# Replacing residues in a minibinder for acetoacetate decarboxylase

The target is acetoacetate decarboxylase from Alphaproteobacteria.

Target sequence: MRYRMPTHFGPMPGPRQGPAGQRYECRDDPRQRIVHAAFAAPADRLARFMPPGFSVARGELHVTFCYMTEIAWLAGRGYNTFGVTIPATYAGADRPVQGDLMLILWENMADPIISGREELGFSKLYCDLPPPMETPGHVVCRASWDGFGFAALRLEGLGDPGEPPPPAAPSEGLLHYKYVPRTGAPGVSDAEYAVLTPAGGGHFRVEESRTAATANLDWRRARWEELPTLCHIVDALADIPLGPCLHASVSTTRGAKDLSDQHILP

Starting binder sequence: SAFAPDDEEMRFYLRYLLKALDKGDIYSLEFRSAANALYAFFGDENPSIAKLYYAVKNAGGDDIEELKERIREILDS

Co-folded model of the target and the binder:
């Protein structure tokens, strides 16, 4: 029986499970520090990022830095992520699904990148993601690759802990477009489909949340030599004319779901 | 601009590295990420930071006390 590459070393149940194949309930792990901001953006400019079957649901760009610790399937280690999402609708064969289309999720650890791309369909790439600098009044999050800083997010005017504002619109969860290229045939796929990571169904809880008065997101464009694997992505994101910050927050959460309810959308 | 140089943030990452070194940590993802941030965002305008980064990049466990001393010198300057 084979589950994933490399295939030469016997079957292993795989990532997100224990050494004997045991599943984790994730009742109190991982711990996550989450920095999120949403910006207005023209829907017609966001439409360029839509894969087949997707359309822009709202003219918004969302960015999320997440700093995880205590991850059970990594024996208590953590890693950091930087994600970019757009509210989108997938037309679907059965019914429309409205969620948050993940354009890219940068991560600073290879193991979740490999498994996330191959098994879950997340559009993951590597970059360096240092811890956020937090003061009583502001937070700074940064992303870089091999010594080149390409993104920064700054939240200002952090209020006291409180309840987060309600979501602007319902979301069924994260939307992905999985694409597996065929070896030796550029532009041909071996697998290509939409995926939903459903909202809810886990042990997720918010321990603290603070709203920021404003946020600012900057991209730094690069010559190819500075970001040879990323410059086209950063250029495309930097081309988005961002409007005002609609919402920004810093939160701490615990718990998760095991993603067993993730599925292909027809 | 979110990219604007900030002495407060530079000192945050320097203290972050110092805390990790106090625990004998020189190889972790967290340590490397903080060191990379110092170089990527502050190294062009601060020769002491660039020099520290290359000392960290070439270091092993026997270099921990020397690295801590270099960091303290920058923080004290």
């Amino acid at each position: 029986m084979r589950y994933r590459m490399p295939t030469h070393f016997g079957p292993m149940p795989g990532p997100r499970q224990g050494p004997a194949g045991q599943r984790y309930e994730c009742r109190d792990d991982p711990r996550q520090r989450i920095v999120h901001a949403a910006f207005a953006a023209p829907a017609d400019r966001l439409a360029r990022f839509m894969p087949p079957g997707f359309s822009v649901a709202r003219g918004e760009l969302h960015v999320t830095f997440c700093y995880m610790t205590e991850i059970a399937w990594l024996a208590g280690r953590g890693y950091n992520t930087f994600g970019v999402t757009i509210p989108a609708t997938y037309a679907g064969a059965d019914r429309p699904v409205q969620g948050d289309l993940m354009l890219i999720l940068w991560e600073n650890m290879a193991d979740p990148i490999i498994s996330g791309r191959e098994e879950l369909g997340f559009s993951k790439l590597y970059c360096d993601l240092p811890p956020p600098m937090e003061t009583p009044g502001h937070v700074v999050c940064r992303a870089s690759w091999d010594g080149f800083g390409f993104a920064a997010l700054r939240l200002e005017g952090l209020g006291d802990p409180g309840e987060p504002p309600p979501p602007a619109a319902p979301s069924e969860g994260l939307l992905h477009y999985k694409y597996v290229p065929r070896t030796g045939a550029p532009g041909v796929s071996d697998a290509e489909y939409a995926v939903l990571t459903p909202a809810g169904g886990g042990h997720f809880r918010v321990e603290e949340s603070r709203t920021a008065a404003t946020a600012n997101l900057d991209w730094r464009r690069a010559r190819w030599e500075e970001l040879p694997t990323l410059c086209h992505i950063v250029d495309a994101l930097a081309d988005i004319p961002l409007g005002p910050c609609l919402h920004a927050s810093v939160s701490t959460t615990r718990g998760a779901k095991d993603l067993s309810d993730q599925h292909i959308l027809p | 601009s979110a990219f604007a140089p900030d002495d407060e943030e530079m000192r945050f990452y320097l203290r972050y590295l110092l805390k990790a070194l106090d625990k004998g940590d020189i190889y972790s993802l967290e340590f490397r990420s903080a060191a990379n941030a110092l170089y990527a965002f502050f190294g062009d305008e601060n020769p002491s930071i660039a020099k520290l980064y290359y000392a960290v990049k070439n270091a092993g466990g026997d270099d921990i006390e020397e690295l801590k001393e270099r960091i303290r010198e920058i923080l004290d300057s």

Every structure and every effect on binding here comes from computation, not from experiment.

## Step 1: p.Ser33Val

The starting binder is the first baseline. Its Ser33, in helix 2, rests against target Pro130. Does p.Ser33Val do anything to predicted binding?

Result: Yes, it greatly weakens predicted binding, and is discarded. Valine touches target Asp128, Leu129 and Pro130, but its branched, nonpolar side chain may fit this loop less comfortably than a small, polar serine.

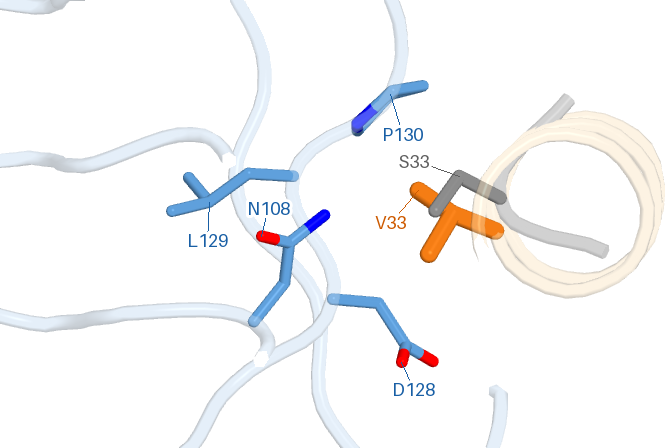
The p.Ser33Val replacement, old side chain gray and new orange, with target Asn108, Asp128, Leu129 and Pro130 in blue. Dashes in these pictures mark polar contacts in a single prediction; some don't hold up in repeat predictions, and the text doesn't count them.

## Step 2: p.Phe3Leu

Phe3, in the binder's N-terminal loop, lies across target strand residues Gly149 to Ala152 and Asp218 to Arg220. Is p.Phe3Leu predicted to improve on the baseline?

Result: Yes, it is an improvement and becomes the baseline. Leucine touches target Ala151, Asp218 and Arg220 and gains a backbone hydrogen bond to Arg142, while binder Ser1 loses its bond to target Asp218. A smaller side chain may let the backbone settle against the strands.

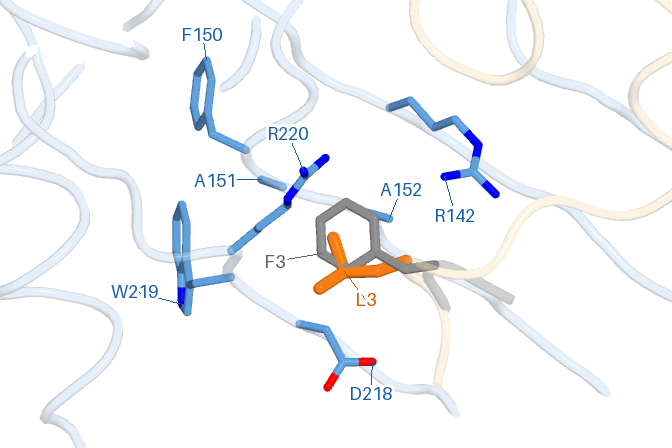
The p.Phe3Leu replacement with target Arg142, Ala151, Asp218 and Arg220.

## Step 3: p.Glu9Val and p.Phe12Leu

In binder helix 1, Glu9 forms a salt bridge with target Arg142 and touches Met133 and Val140. Binder Phe12 meets target Pro132 and Met133. Is the variant with p.Glu9Val and p.Phe12Leu modelled as stronger or weaker than the baseline?

Result: Far weaker, so the baseline stays. The binder cannot be placed reliably. Losing the charge, the ring or both could be responsible.

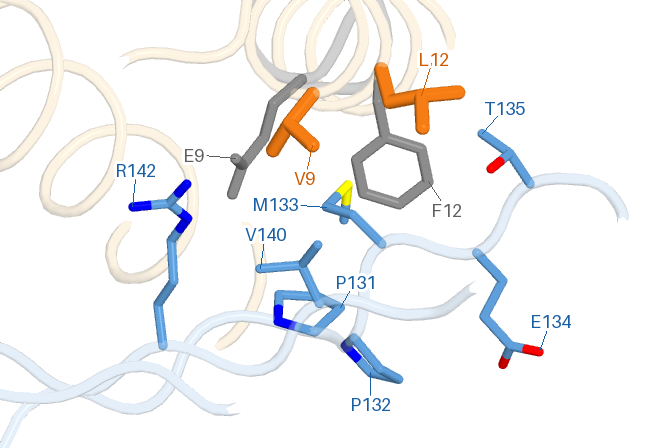
The p.Glu9Val and p.Phe12Leu replacements with target Pro132, Met133, Val140 and Arg142.

## Step 4: p.Leu3Ala and p.Pro5Arg

Binder Leu3 sits against target Ala151, Asp218 and Arg220, while binder Pro5 grazes target Arg142. Are p.Leu3Ala and p.Pro5Arg together likely to strengthen binding?

Result: No, they are predicted to weaken it sharply, and both are dropped. Binder Arg5 reaches target His138 and forms a salt bridge with Glu156. However, binder Ala3 makes no lasting contact and Ala2 loses its backbone hydrogen bonds, suggesting that the loop slips off the strands.

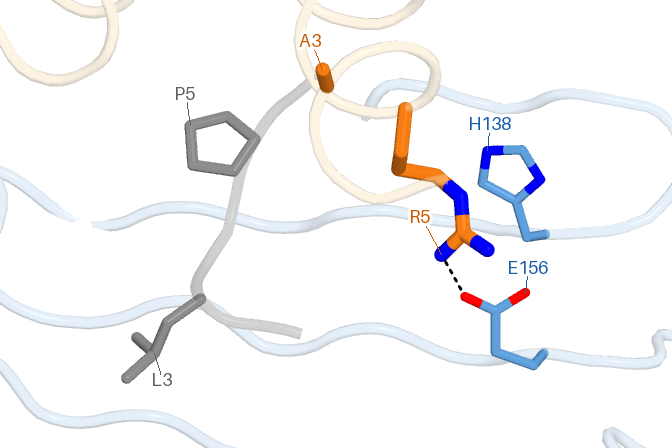
The p.Leu3Ala and p.Pro5Arg replacements with target His138 and Glu156, the old binder overlaid on the new pose.

## Step 5: p.Leu3Glu and p.Ala40Leu

Binder Leu3 covers target Ala151, Asp218 and Arg220, and binder Ala40, in helix 2, meets target Gly147. Statement: p.Leu3Glu with p.Ala40Leu would impair recognition. True?

Result: True, predicted recognition is impaired, and neither is kept. Binder Glu3 trades leucine's packing for a salt bridge with target Arg154, while binder Leu40 still meets target Gly147. Lost nonpolar packing or added bulk could explain the decline.

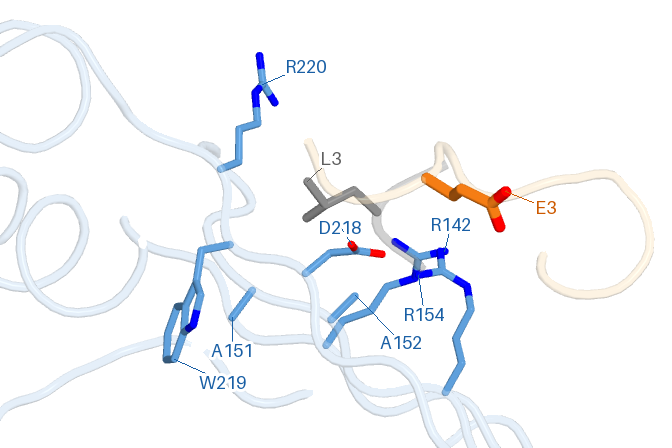
The p.Leu3Glu replacement with target Arg142, Ala151, Arg154 and Arg220.

## Step 6: p.Ser1Glu and p.Glu9Tyr

Binder Ser1 only brushes target Asp218, whereas binder Glu9 pairs with target Arg142 and touches Met133 and Val140. Do p.Ser1Glu and p.Glu9Tyr improve or worsen computed binding?

Result: They worsen it greatly, leaving the baseline unchanged. Binder Glu1 finds no stable partner, and Tyr9 touches target Arg142 without a salt bridge. The missing charge pair is a plausible cause, though neither replacement is tested alone.

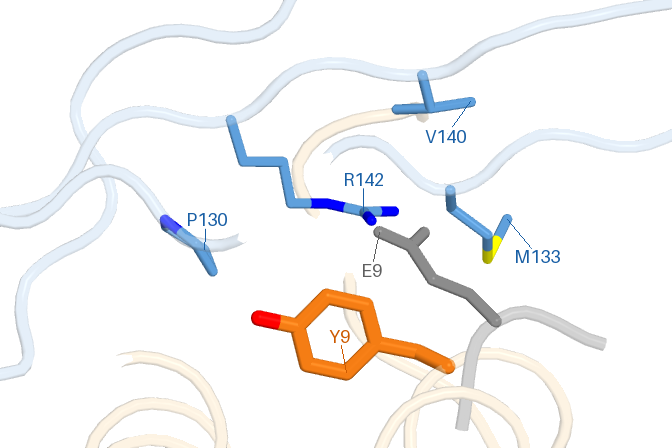
The p.Glu9Tyr replacement with target Pro130, Met133, Val140 and Arg142.

## Step 7: p.Pro5Trp and p.Phe12Thr

Binder Pro5 hardly reaches target Arg142, and binder Phe12 leans on target Pro132 and Met133. Do p.Pro5Trp and p.Phe12Thr affect binding at all?

Result: Yes, predicted binding is much weaker, and both are discarded. No dependable pose emerges, so contacts cannot explain the loss. Step 3 also removes Phe12 and ends similarly, hinting that its ring matters.

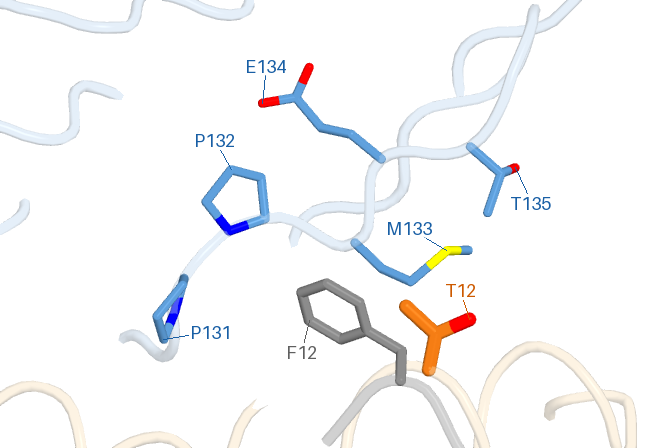
The p.Phe12Thr replacement with target Pro131 through Thr135.

## Step 8: p.Phe41Trp

Phe41, in binder helix 2, lies against target Arg142 and Gly149. Would p.Phe41Trp be a predicted improvement on the baseline?

Result: Yes, a large one, and it is carried forward. Tryptophan keeps those partners and adds target Ala151. Its broader ring probably covers more of the strand surface left open by small glycine and alanine residues. Elsewhere, binder Leu29 gains target Tyr79, and binder Ser33 leaves target Pro130.

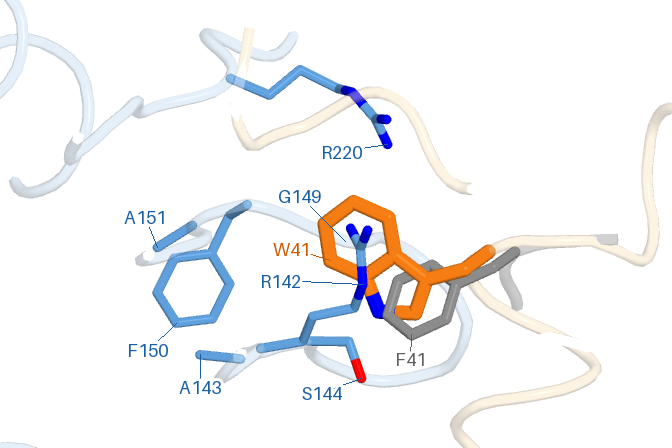
The p.Phe41Trp replacement with target Arg142, Gly149, Ala151 and Arg220.

## Step 9: p.Glu30Asn

Glu30, in binder helix 2, makes only glancing contact with target Gly78. Which better describes the p.Glu30Asn variant, stronger than the baseline or weaker?

Result: Neither; it is predicted to bind equivalently and is not adopted. Asparagine hydrogen-bonds to target Asn80 and touches Pro131, while binder Glu8 loses target Met133. The gains and losses may cancel.

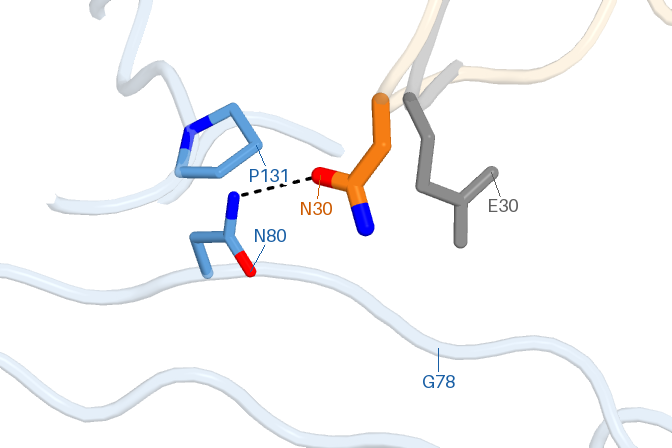
The p.Glu30Asn replacement with target Gly78, Asn80 and Pro131.

## Step 10: p.Ala4Glu

Ala4, in the binder's N-terminal loop, skims target Arg142. Is p.Ala4Glu likely to strengthen binding?

Result: No, it is predicted to be neutral, so alanine stays. Glutamate also only skims target Arg142, forming no salt bridge despite their opposite charges.

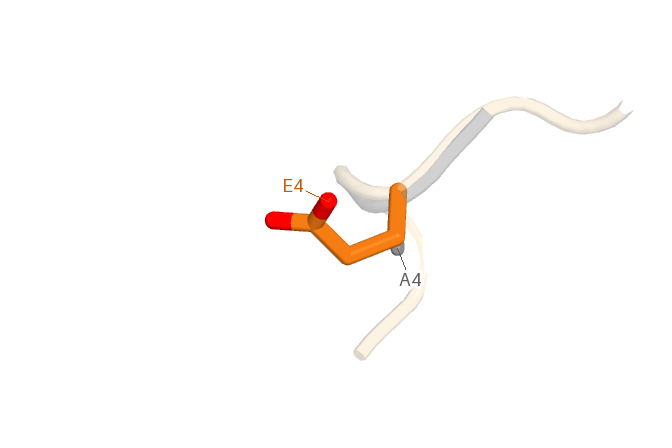
The p.Ala4Glu replacement, with no target residue near enough to draw.

## Step 11: p.Ala2Trp

Binder Ala2 makes backbone hydrogen bonds to target Arg142 and Asp218 and touches Ala152, Leu153 and Asn216. Statement: p.Ala2Trp would impair recognition. True?

Result: Not true; predicted recognition holds steady, and the baseline stays. Tryptophan covers target Gly149 to Ala152 and Asp218 to Arg220, while binder Leu3 shifts toward target Ala152 and Arg154. The loop seems to exchange one anchor for another without net gain.

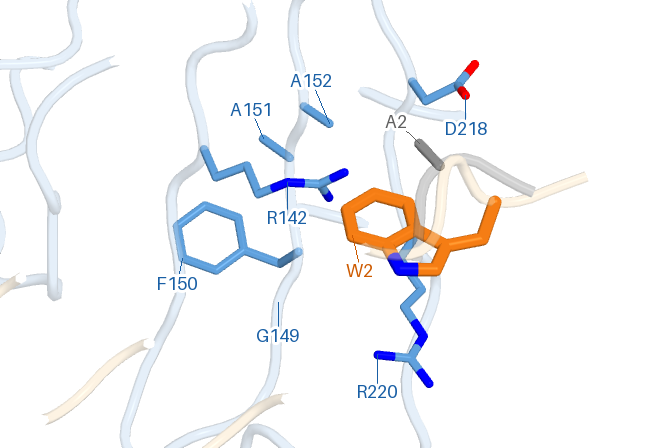
The p.Ala2Trp replacement with target Gly149 to Ala152, Asp218 and Arg220, the old binder overlaid on the new pose.

## Step 12: p.Tyr54Asp

Tyr54, in binder helix 3, has no consistent contact with the target. Does p.Tyr54Asp improve or worsen modelled binding?

Result: Neither; it looks neutral and is not kept. Aspartate finds no lasting partner either, probably because this position lies outside the interface.

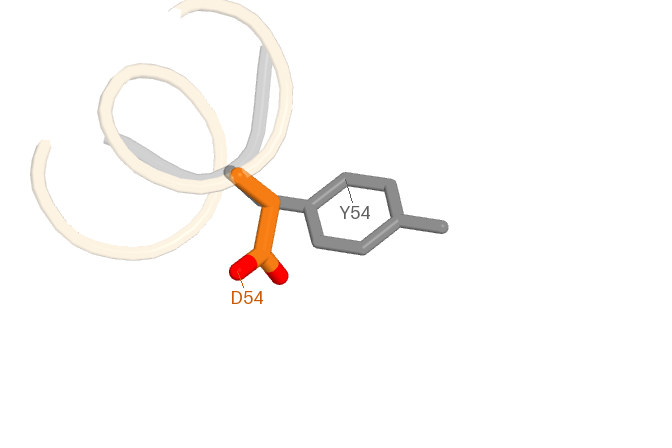
The p.Tyr54Asp replacement, with no target residue close enough to show.

## Step 13: p.Asn36Arg and p.Trp41Phe

Asn36, in binder helix 2, hydrogen-bonds to target Asp128, and binder Trp41 covers target Arg142, Gly149 and Ala151. Do p.Asn36Arg and p.Trp41Phe do anything to binding?

Result: Yes, they weaken predicted binding and are dropped. Binder Arg36 forms a salt bridge with target Asp128, but binder Phe41 retains only target Arg142. Step 8 points to the loss of tryptophan as the likely cost; arginine's own effect remains unresolved.

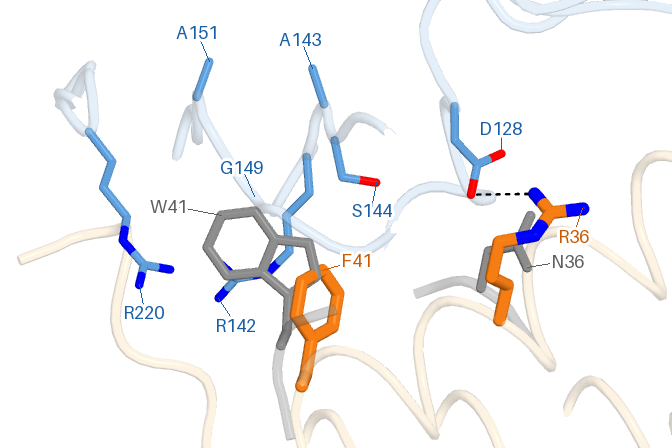
The p.Asn36Arg and p.Trp41Phe replacements with target Asp128, Arg142, Gly149 and Ala151.

## Step 14: p.Leu3Tyr

Binder Leu3 nestles against target Ala151 and Asp218 to Arg220, with a backbone hydrogen bond to Arg142. Is p.Leu3Tyr predicted to improve on the baseline?

Result: No, it is a large setback, and leucine stays. Tyrosine adds hydrogen bonds to target Asp218 and Arg220 but loses Ala151 and Trp219. Together with step 2, this suggests that leucine fits here better than an aromatic ring.

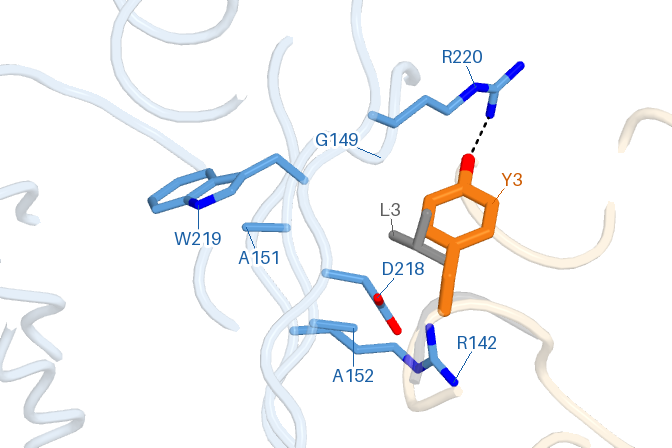
The p.Leu3Tyr replacement with target Arg142, Ala151 and Asp218 to Arg220.

## Step 15: p.Phe12Met

Binder Phe12 rests on target Pro132 and Met133. Is the p.Phe12Met variant expected to be a stronger binder than the baseline, or a weaker one?

Result: A weaker one, so phenylalanine stays. Methionine touches target Met133, Glu134 and Thr135 but leaves Pro132, and binder Tyr13 loses its hydrogen bond to the backbone of target Pro131. A flat ring probably suits this proline-rich stretch better than a flexible chain.

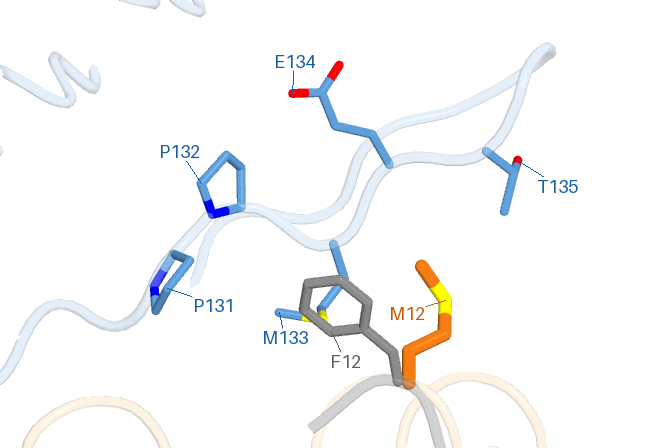
The p.Phe12Met replacement with target Pro131 through Thr135.

## Step 16: p.Pro5Val and p.Ala37Gly

Binder Pro5 grazes target Arg142, and binder Ala37, in helix 2, sits against target Pro130. Are p.Pro5Val and p.Ala37Gly likely to strengthen binding?

Result: Yes, predicted binding improves, and both enter the baseline. The new residues hardly touch the target, but binder Ala4 gains a backbone hydrogen bond to target Arg142. Binder Phe12 reaches target Pro131, although binder Tyr13 loses its hydrogen bond there. Removing proline may free the loop, or glycine may let the helix settle; neither can be credited alone.

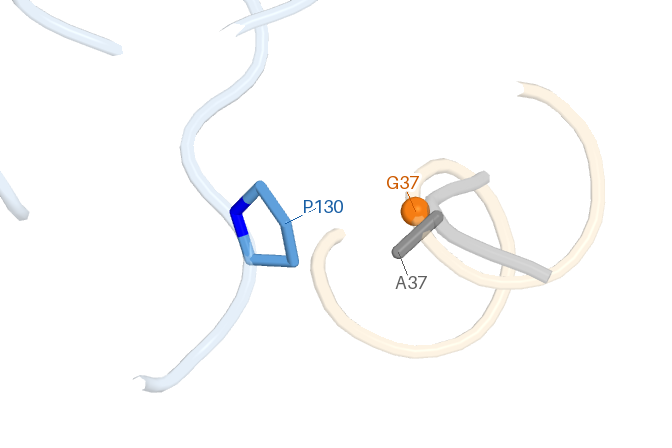
The p.Ala37Gly replacement with target Pro130.

## Step 17: p.Ala4Glu

Binder Ala4 now has a backbone hydrogen bond to target Arg142. Statement: on this baseline, p.Ala4Glu would impair recognition. True?

Result: Not true; computed recognition is about the same, and alanine stays. Glutamate keeps the bond and adds no salt bridge, suggesting that this position contributes through its backbone.

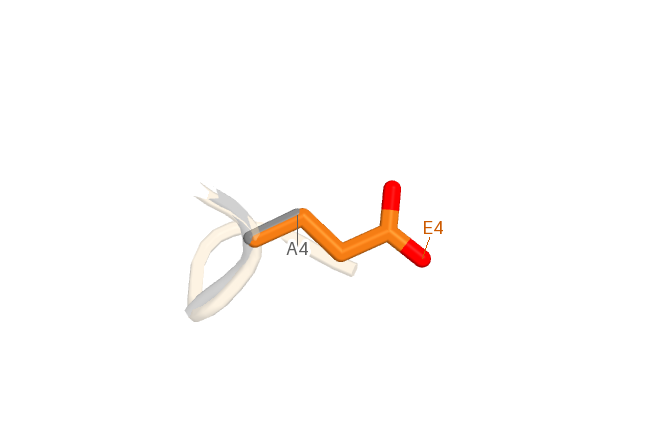
The p.Ala4Glu replacement, with no target residue within drawing range.

## The best design and what the target wants

The best design comes from step 16 and carries p.Phe3Leu, p.Pro5Val, p.Ala37Gly and p.Phe41Trp. It is predicted to bind far better than the starting binder, with a confidently modelled interface.

Final sequence: SALAVDDEEMRFYLRYLLKALDKGDIYSLEFRSAANGLYAWFGDENPSIAKLYYAVKNAGGDDIEELKERIREILDS

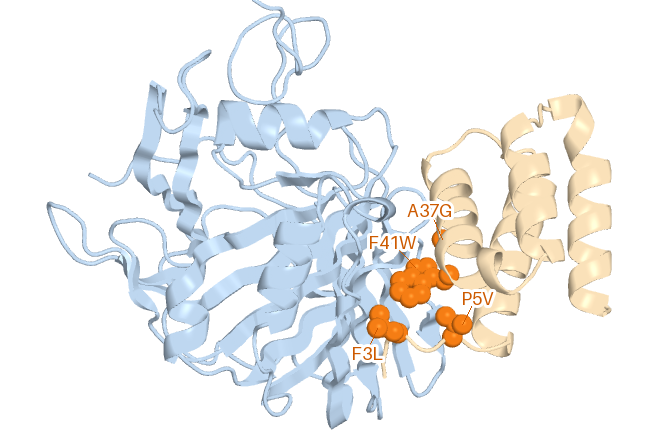
The final complex, target pale blue and binder pale orange, with side chains that differ from the start as orange spheres.

On the target's strands, the predictions favor tryptophan at binder position 41, over target Arg142, Gly149 and Ala151, and leucine at binder position 3, against target Ala151 and Asp218 to Arg220. Target Arg142 also takes backbone hydrogen bonds from binder residues 2 to 4 and a salt bridge from binder Glu9. That acidic side chain appears worth keeping, though the evidence comes only from paired replacements.

Along target Pro130 to Met133, the predictions favor phenylalanine at binder position 12 and a small serine at 33. Binder Val5 and Gly37 are favored as a pair, while the replacements tried at 2, 4, 30 and 54 make little difference.

The predictions argue against an aromatic ring at binder position 3, valine at 33, removing the ring at 12 and shrinking the ring at 41. They also discourage trading well-fitted nonpolar packing for a new hydrogen bond or salt bridge.